Scientist: The target is a bacterial four-helix bundle protein, and the binder is a nanobody directed at a mostly helical patch of its surface.

The target sequence is: MKFEDLEVWKTSVELSILVYKQTKTLTDYGFKDQITRSALSIPSNIAEGFDRESNKETLYFLSVAKASCAELRTQIIIGEKVPFLNNEFSEYAKNETLKITTMLKALIRSRRSFN

The starting nanobody is: EVQLVESGGGVVQPGGSLRLSCAASGFNIEFHPLYWYRQAAGIERELIASIKPVDRTNYADSVKGRFTISRDNSENTMYLQMNSLRAEDTGLYYCVKLDAGFLDPRDIEAFSHWGQGTLVTVSS

Computed backbone of the complex, before any changes:
Amino acid sequence: MKFEDLEVWKTSVELSILVYKQTKTLTDYGFKDQITRSALSIPSNIAEGFDRESNKETLYFLSVAKASCAELRTQIIIGEKVPFLNNEFSEYAKNETLKITTMLKALIRSRRSFN
Amino acid sequence: EVQLVESGGGVVQPGGSLRLSCAASGFNIEFHPLYWYRQAAGIERELIASIKPVDRTNYADSVKGRFTISRDNSENTMYLQMNSLRAEDTGLYYCVKLDAGFLDPRDIEAFSHWGQGTLVTVSS
């Protein structure tokens, strides 16, 4: 099964697109660079993990994706309060990071049973 | 105040087409999942189409291939293009907004805003 068929990959790509759009005109380049990097890391690591032949490597990349999602969620919370980010976007994005984390946890659990 | 106003319903012959509109106010549709539901007489409301931010769509099997959900963020308006209409498509069509913090769309009455609906009648 291709990684493009995974709901968690699709969701993280869509969230990355929104992060880029919502920070496009931001002049705090440090925050902009960090949050876009964190967002991109999620689908990138999911894809890389699914391209590996070793289940151990797959689990490693999925765990990196999950960590990047936690990093992104933190940056969204900070961005909302500074503010750098629109409140409606921030609420949506926080919920999406929760969905992504939940899906990654389920995927990691499933992959551990592959042994 | 969040408001959803449906329009575009009417009477059409089988095989005909209609385009429904859902004009939203009080929130930015760009960041909210939006839904079309319909209700025929004596039947419970049926979820028929959804659109998520960045325009990912889903459809009920009963309408797949015939109906197309879309939106125009600059007009804050969602649409439902209905083609190849059948008698069983007759009903009251609602657009629905879910709260972004709500994770289960099946419990929509706790967190959703509904319009008054627009009537679609498909008759020979």
């Amino acid at each position: 099964m291709k990684f493009e068929d995974l709901e968690v990959w699709k969701t993280s790509v869509e969230l990355s697109i929104l992060v880029y759009k919502q920070t496009k005109t931001l002049t705090d380049y440090g925050f902009k660079d960090q949050i876009t990097r964190s967002a991109l890391s999620i689908p990138s690591n999911i894809a890389e993990g699914f391209d590996r032949e070793s289940n151990k490597e797959t689990l490693y990349f999925l765990s990196v994706a999950k960590a990047s999602c936690a990093e992104l969620r933190t940056q969204i919370i900070i961005g909302e309060k500074v503010p750098f980010l629109n409140n409606e976007f921030s609420e949506y994005a926080k919920n999406e990071t929760l969905k992504i984390t939940t899906m990654l946890k389920a995927l990691i659990r499933s992959r551990r049973s592959f042994n | 105040e969040v408001q959803l106003v449906e329009s575009g319903g009417g009477v059409v012959q089988p095989g005909g087409s209609l385009r429904l509109s859902c004009a939203a106010s009080g929130f930015n549709i760009e960041f909210h999942p939006l839904y079309w539901y319909r209700q025929a007489a004596g039947i419970e409301r049926e979820l028929i189409a959804s659109i998520k931010p960045v325009d990912r769509t889903n459809y009920a099997d009963s309408v797949k291939g015939r109906f197309t959900i879309s939106r125009d963020n600059s007009e804050n308006t969602m649409y439902l293009q209905m083609n190849s209409l059948r008698a069983e498509d007759t009903g009251l069509y609602y657009c629905v907004k879910l709260d972004a913090g709500f994770l289960d769309p099946r419990d929509i009455e706790a967190f959703s805003h509904w319009g008054q609906g627009t009537l679609v009648t498909v008759s020979s």

What does the site look like, numbering each chain sequentially rather than by an antibody scheme?

Colleague: The nanobody's CDR1 lies by target Q22, E88 and F89, and CDR3 reaches target N95. CDR2 meets the target's acidic E7 and E14, along with I17, L18 and Y92. These structures and all the binding effects, however plausible, are computed rather than measured.

Scientist: Suppose R56Y/G101T were present. Would the nanobody become a poorer binder?

Colleague: Yes, a far poorer one is predicted. In CDR2, R56 forms salt bridges with target E7 and E14, while G101 in CDR3 only grazes target N95. The variant has no reliable pose. Tyrosine cannot replace the positive charge, which may matter, but either mutation could be responsible.

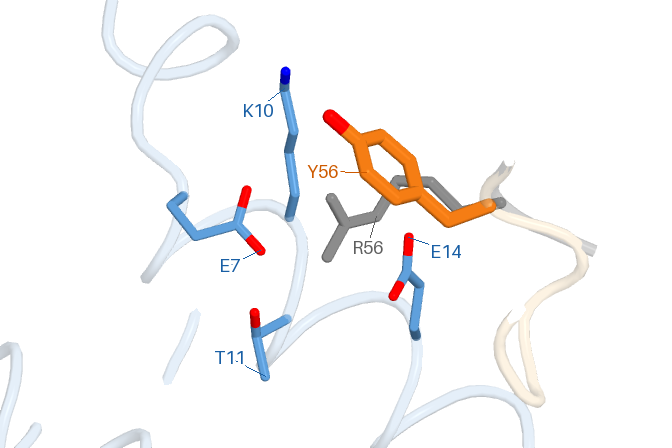
R56Y is overlaid on the earlier pose, with the old side chain gray, the new one orange and target E7, K10, T11 and E14 blue. Throughout, dashed lines are the polar contacts of just the one model drawn; only those that persist from model to model count as bonds in the text.

Scientist: Is V54R/G101L a gain or a loss for binding, in your view?

Colleague: A large predicted loss. V54 in CDR2 rests against target E14, I17 and L18, and the variant cannot be placed with confidence. A long, charged arginine may suit that partly greasy patch badly, though the CDR3 leucine could also contribute.

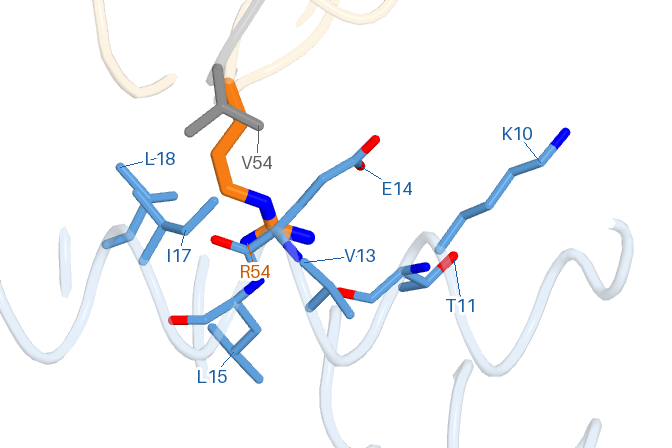
V54R is overlaid on the earlier pose, near target E14, I17 and L18.

Scientist: Say what R56H does to the interaction.

Colleague: It is predicted to loosen it greatly, so the starting design remains the running best. No trustworthy pose emerges. Histidine is shorter than arginine and mostly uncharged, so it probably cannot maintain the bridges to target E7 and E14.

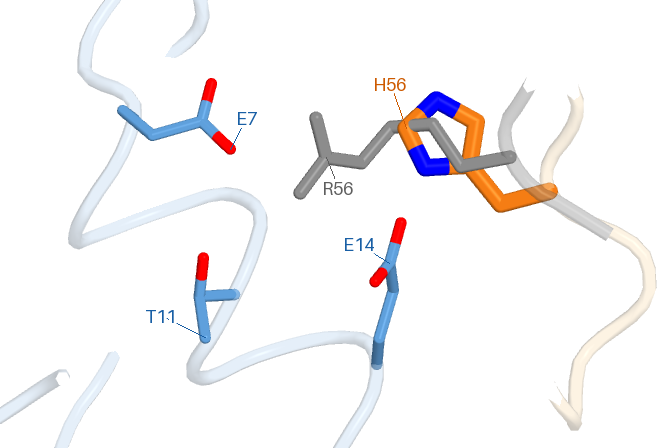
R56H is shown with target E7, T11 and E14.

Scientist: Suppose V54L were present. Would binding be poorer?

Colleague: No, it is predicted to be better, and this becomes the running best. Leucine keeps valine's contacts with target E14, I17 and L18 and extends to K21. Binder K52, previously paired with target E7, now bridges to E14 and E96, and binder A100 meets target E91. The slightly larger hydrophobic side chain seems to fill the patch better.

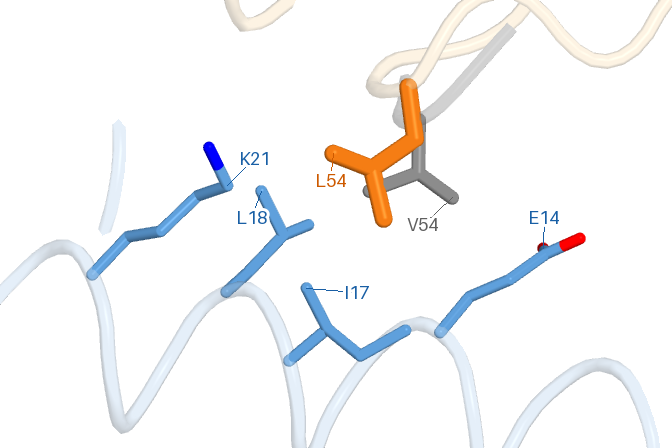
V54L is shown with target E14, I17, L18 and K21.

Scientist: Is adding N28S/K52R a gain or a loss?

Colleague: A predicted gain, and both mutations carry forward. In CDR1, S28 loses the backbone hydrogen bond that N28 makes to target E88. In CDR2, R52 keeps the bridges to target E14 and E96 and adds a hydrogen bond to Y92, despite lying near the target's positive K99. Binder F31 also gains contact with target Y92, while binder A100 leaves target E91. Arginine's broader hydrogen-bonding head may help, but the two mutations arrive together.

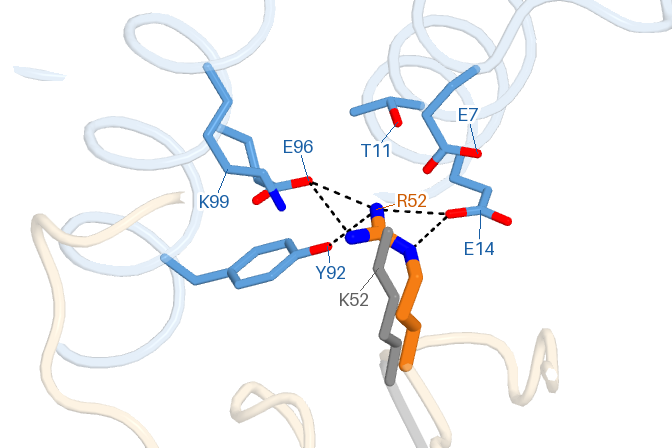
K52R is shown with target E14, Y92, E96 and K99.

Scientist: Say what P33T does to the interaction.

Colleague: It tightens the modelled interaction and joins the running best. P33 in CDR1 leans on target Y92, whereas threonine has no lasting target contact, and binder R52 loses its hydrogen bond to that tyrosine. The contacts don't explain the improvement.

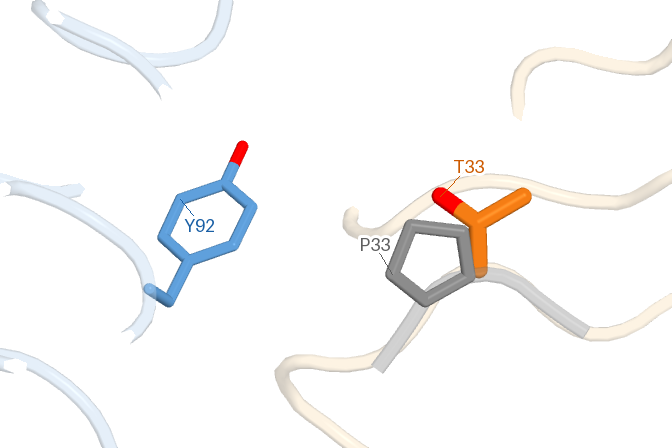
P33T is shown with target Y92.

Scientist: Suppose L103T/A110T were present. Would this be a poorer binder?

Colleague: No, it is predicted to be about as good as before, and neither mutation is kept. Neither original CDR3 residue touches the target consistently. T103 picks up contact with target L98, binder T110 stays uninvolved, and binder F102 loses its packing against target K99. The gain and loss may offset each other.

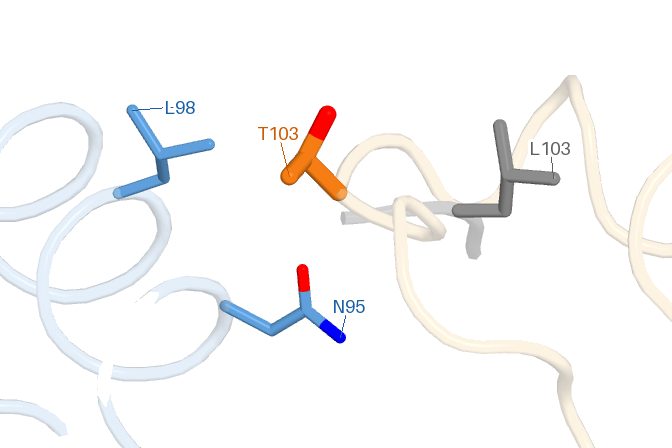
L103T is shown near target N95 and L98, with the old binder overlaid on the new pose.

Scientist: Would you call L54M/G101W a gain or a loss?

Colleague: A loss, by the prediction. Methionine touches target E14, I17 and L18, just as leucine does in the running best. By now binder G101 makes a backbone hydrogen bond to target K99. Tryptophan trades that for packing against target N95, and binder F102 also loses contact with target K99. The bulk may disturb CDR3, though methionine cannot be cleared of blame.

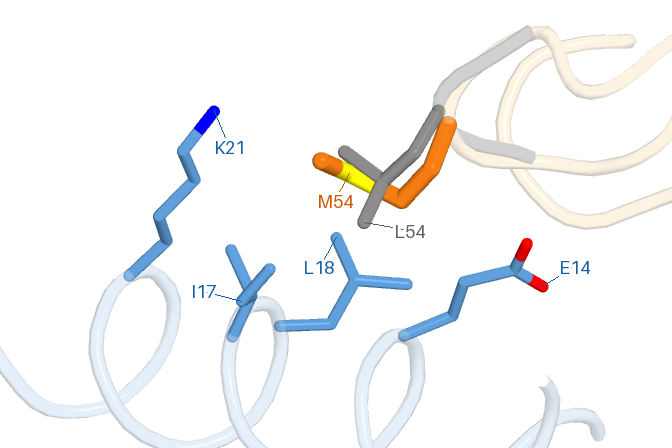
L54M is shown with target E14, I17, L18 and K21.

Scientist: Say what H32R/R52N does to the interaction.

Colleague: It is expected to loosen it greatly. CDR1 position 32 only brushes target E88 with either side chain. Binder N52 offers a hydrogen bond to target E14 in place of the salt bridges to E14 and E96, and binder F102 comes off target K99. Losing the charge between those glutamates is the likeliest cause, although this design doesn't isolate it.

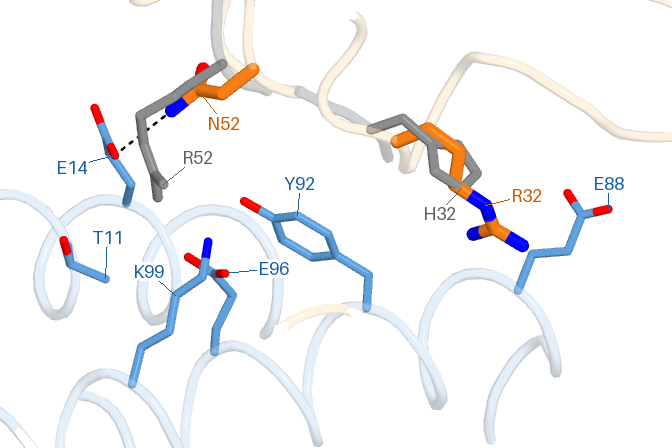
R52N and H32R are shown with target E14, E88, Y92, E96 and K99.

Scientist: Suppose L103T were present alone. Would binding suffer?

Colleague: No, predicted binding is about the same, and the running best stands. This time neither leucine nor threonine holds a contact with the target, so the earlier contact with target L98 looks incidental.

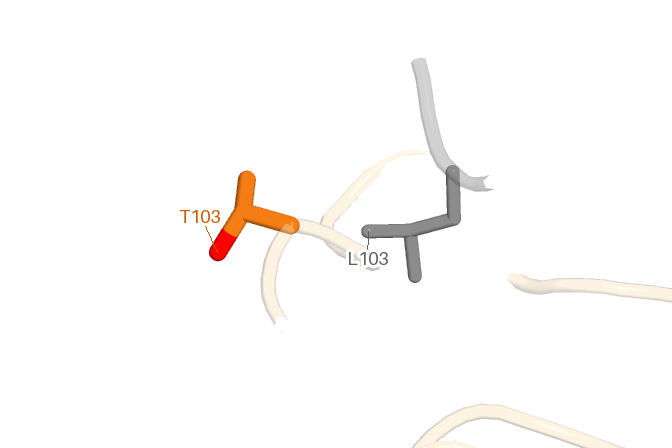
L103T is shown with the old binder overlaid on the new pose and no target residue close enough to draw.

Scientist: Is R52L a gain or a loss for binding?

Colleague: A predicted loss. Leucine gives up the bridges to target E14 and E96 and scarcely reaches E14, while binder F102 again loses target K99. As a lone mutation, it supports the idea that this acidic spot favors a long, positive side chain.

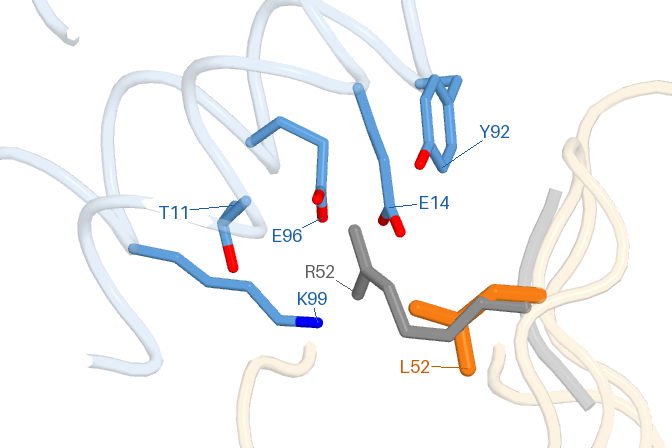
R52L is shown with target E14, Y92, E96 and K99.

Scientist: Say what S28G/L54Y does to the interaction.

Colleague: It loosens the computed interaction sharply. Binder position 28 remains at the fringe of target E88. Tyrosine retains target E14 and I17 but loses L18, and the contact between binder F102 and target K99 disappears. A rigid ring may fit this patch less well than leucine, though glycine could also make CDR1 floppier.

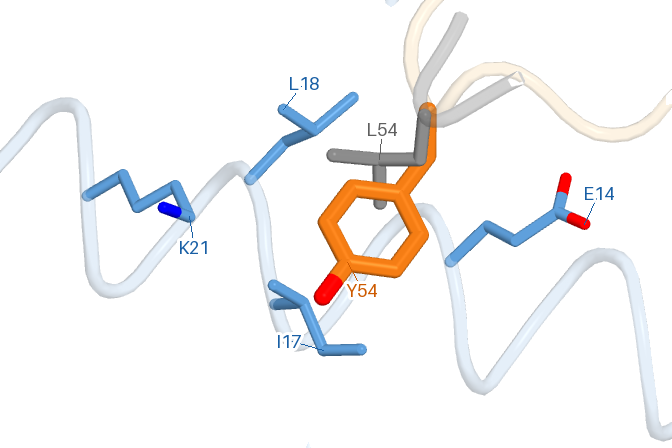
L54Y is shown with target E14, I17, L18 and K21.

Scientist: Suppose L54Q/G101L were present. Would the nanobody bind more poorly?

Colleague: Yes, far more poorly in the prediction, with no dependable pose to inspect. Glutamine puts a polar group where leucine meets target I17 and L18. Replacing binder G101 may also strain the backbone that bonds to target K99. Either could account for the result.

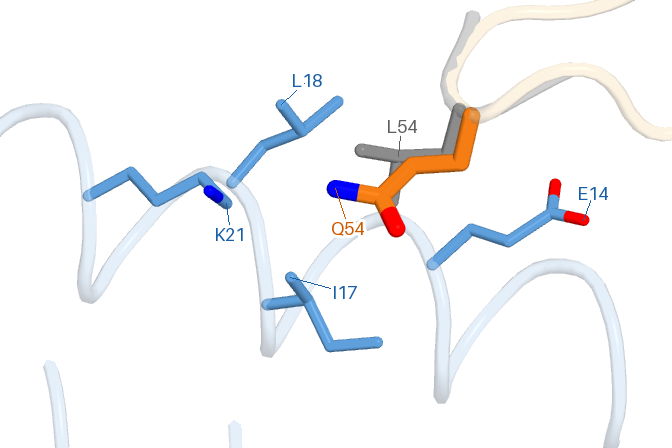
L54Q is overlaid on the earlier pose, near target E14, I17, L18 and K21.

Scientist: Is the reversion S28N a gain or a loss?

Colleague: Seemingly neither; the prediction is a wash, so serine stays. Asparagine restores the backbone hydrogen bond to target E88 without a clear benefit. That suggests K52R is the useful half of the earlier pair.

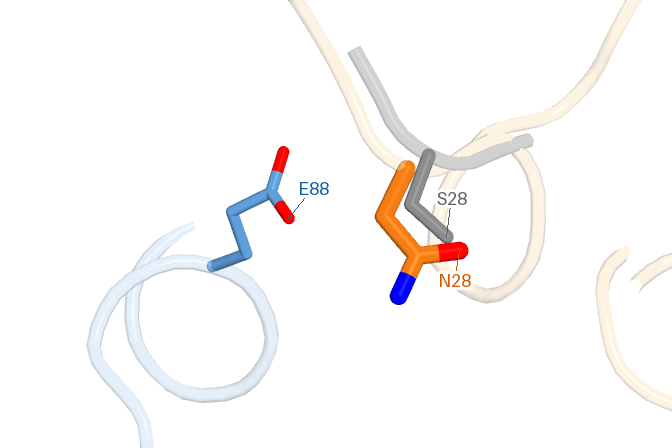
S28N is shown with target E88.

Scientist: Say what R56K does to the interaction.

Colleague: It is predicted to loosen it severely. In the running best, R56 bridges target E7 and E14 and lies against E14 and K10, despite that lysine's like charge. The variant yields no convincing pose. Since the mutation preserves the positive charge, arginine's reach and flat, branched head probably matter too, which also fits the histidine and tyrosine designs.

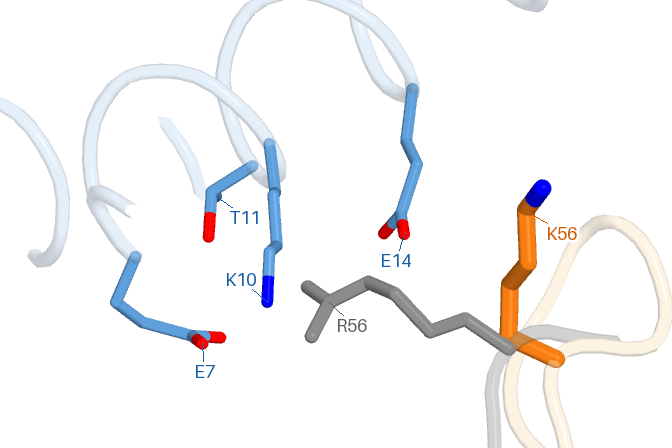
R56K is shown with target E7, K10, T11 and E14.

Scientist: Suppose G101E were present. Would this be a poorer binder?

Colleague: No, it is modelled as about equally good, and it is not kept. Glutamate exchanges glycine's backbone hydrogen bond to target K99 for a salt bridge with the same lysine. Glycine therefore seems replaceable here, perhaps provided that lysine stays engaged.

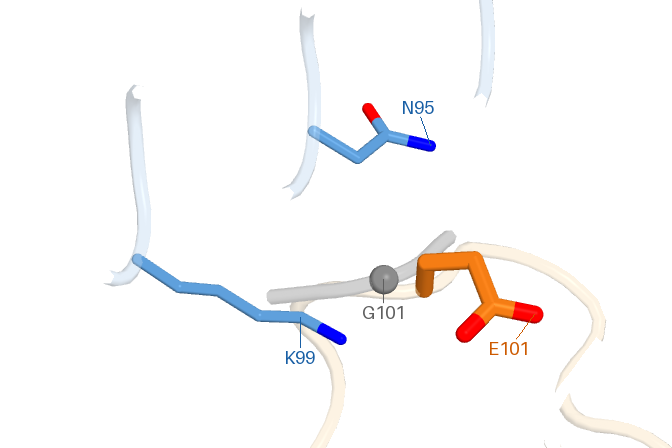
G101E is shown with target N95 and K99.

Scientist: Which design is best overall?

Colleague: The one carrying N28S/P33T/K52R/V54L. It is predicted to bind far better than the start, with moderate confidence in its modelled interface.

Its sequence is: EVQLVESGGGVVQPGGSLRLSCAASGFSIEFHTLYWYRQAAGIERELIASIRPLDRTNYADSVKGRFTISRDNSENTMYLQMNSLRAEDTGLYYCVKLDAGFLDPRDIEAFSHWGQGTLVTVSS

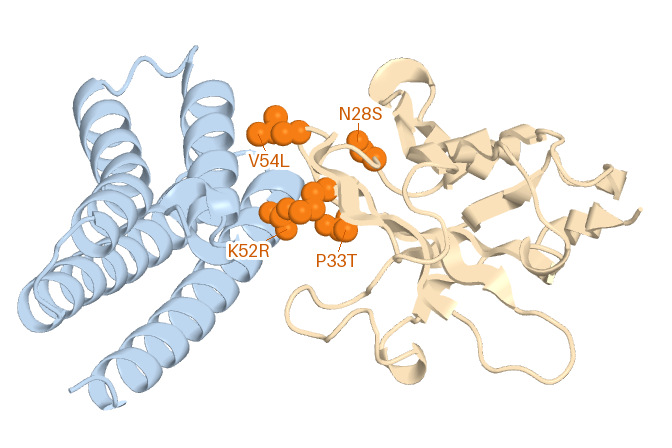
The whole final complex has the target in pale blue, the binder in pale orange and the side chains that differ from the start as orange spheres.

Scientist: So what does this target want from a binder?

Colleague: The predictions favor a CDR2 with two arginines flanking a medium-sized hydrophobic residue. Binder R52 pairs with target E14 and E96, binder R56 with target E7 and E14, and binder L54 covers target E14, I17 and L18. Around that core, the binder's aromatic F31 rests on target Q22, E88, F89 and Y92, binder P53 also meets that tyrosine, and binder G101 and F102 hold target K99. Threonine is favored over proline at binder position 33, for unclear reasons, while positions 28, 103 and 110 tolerate some change.

They argue against replacing either arginine with a neutral residue, and at 56 even with lysine. Designs with arginine, glutamine, tyrosine or methionine at 54, or leucine or tryptophan at 101, also fare worse, though those warnings all come from paired mutations.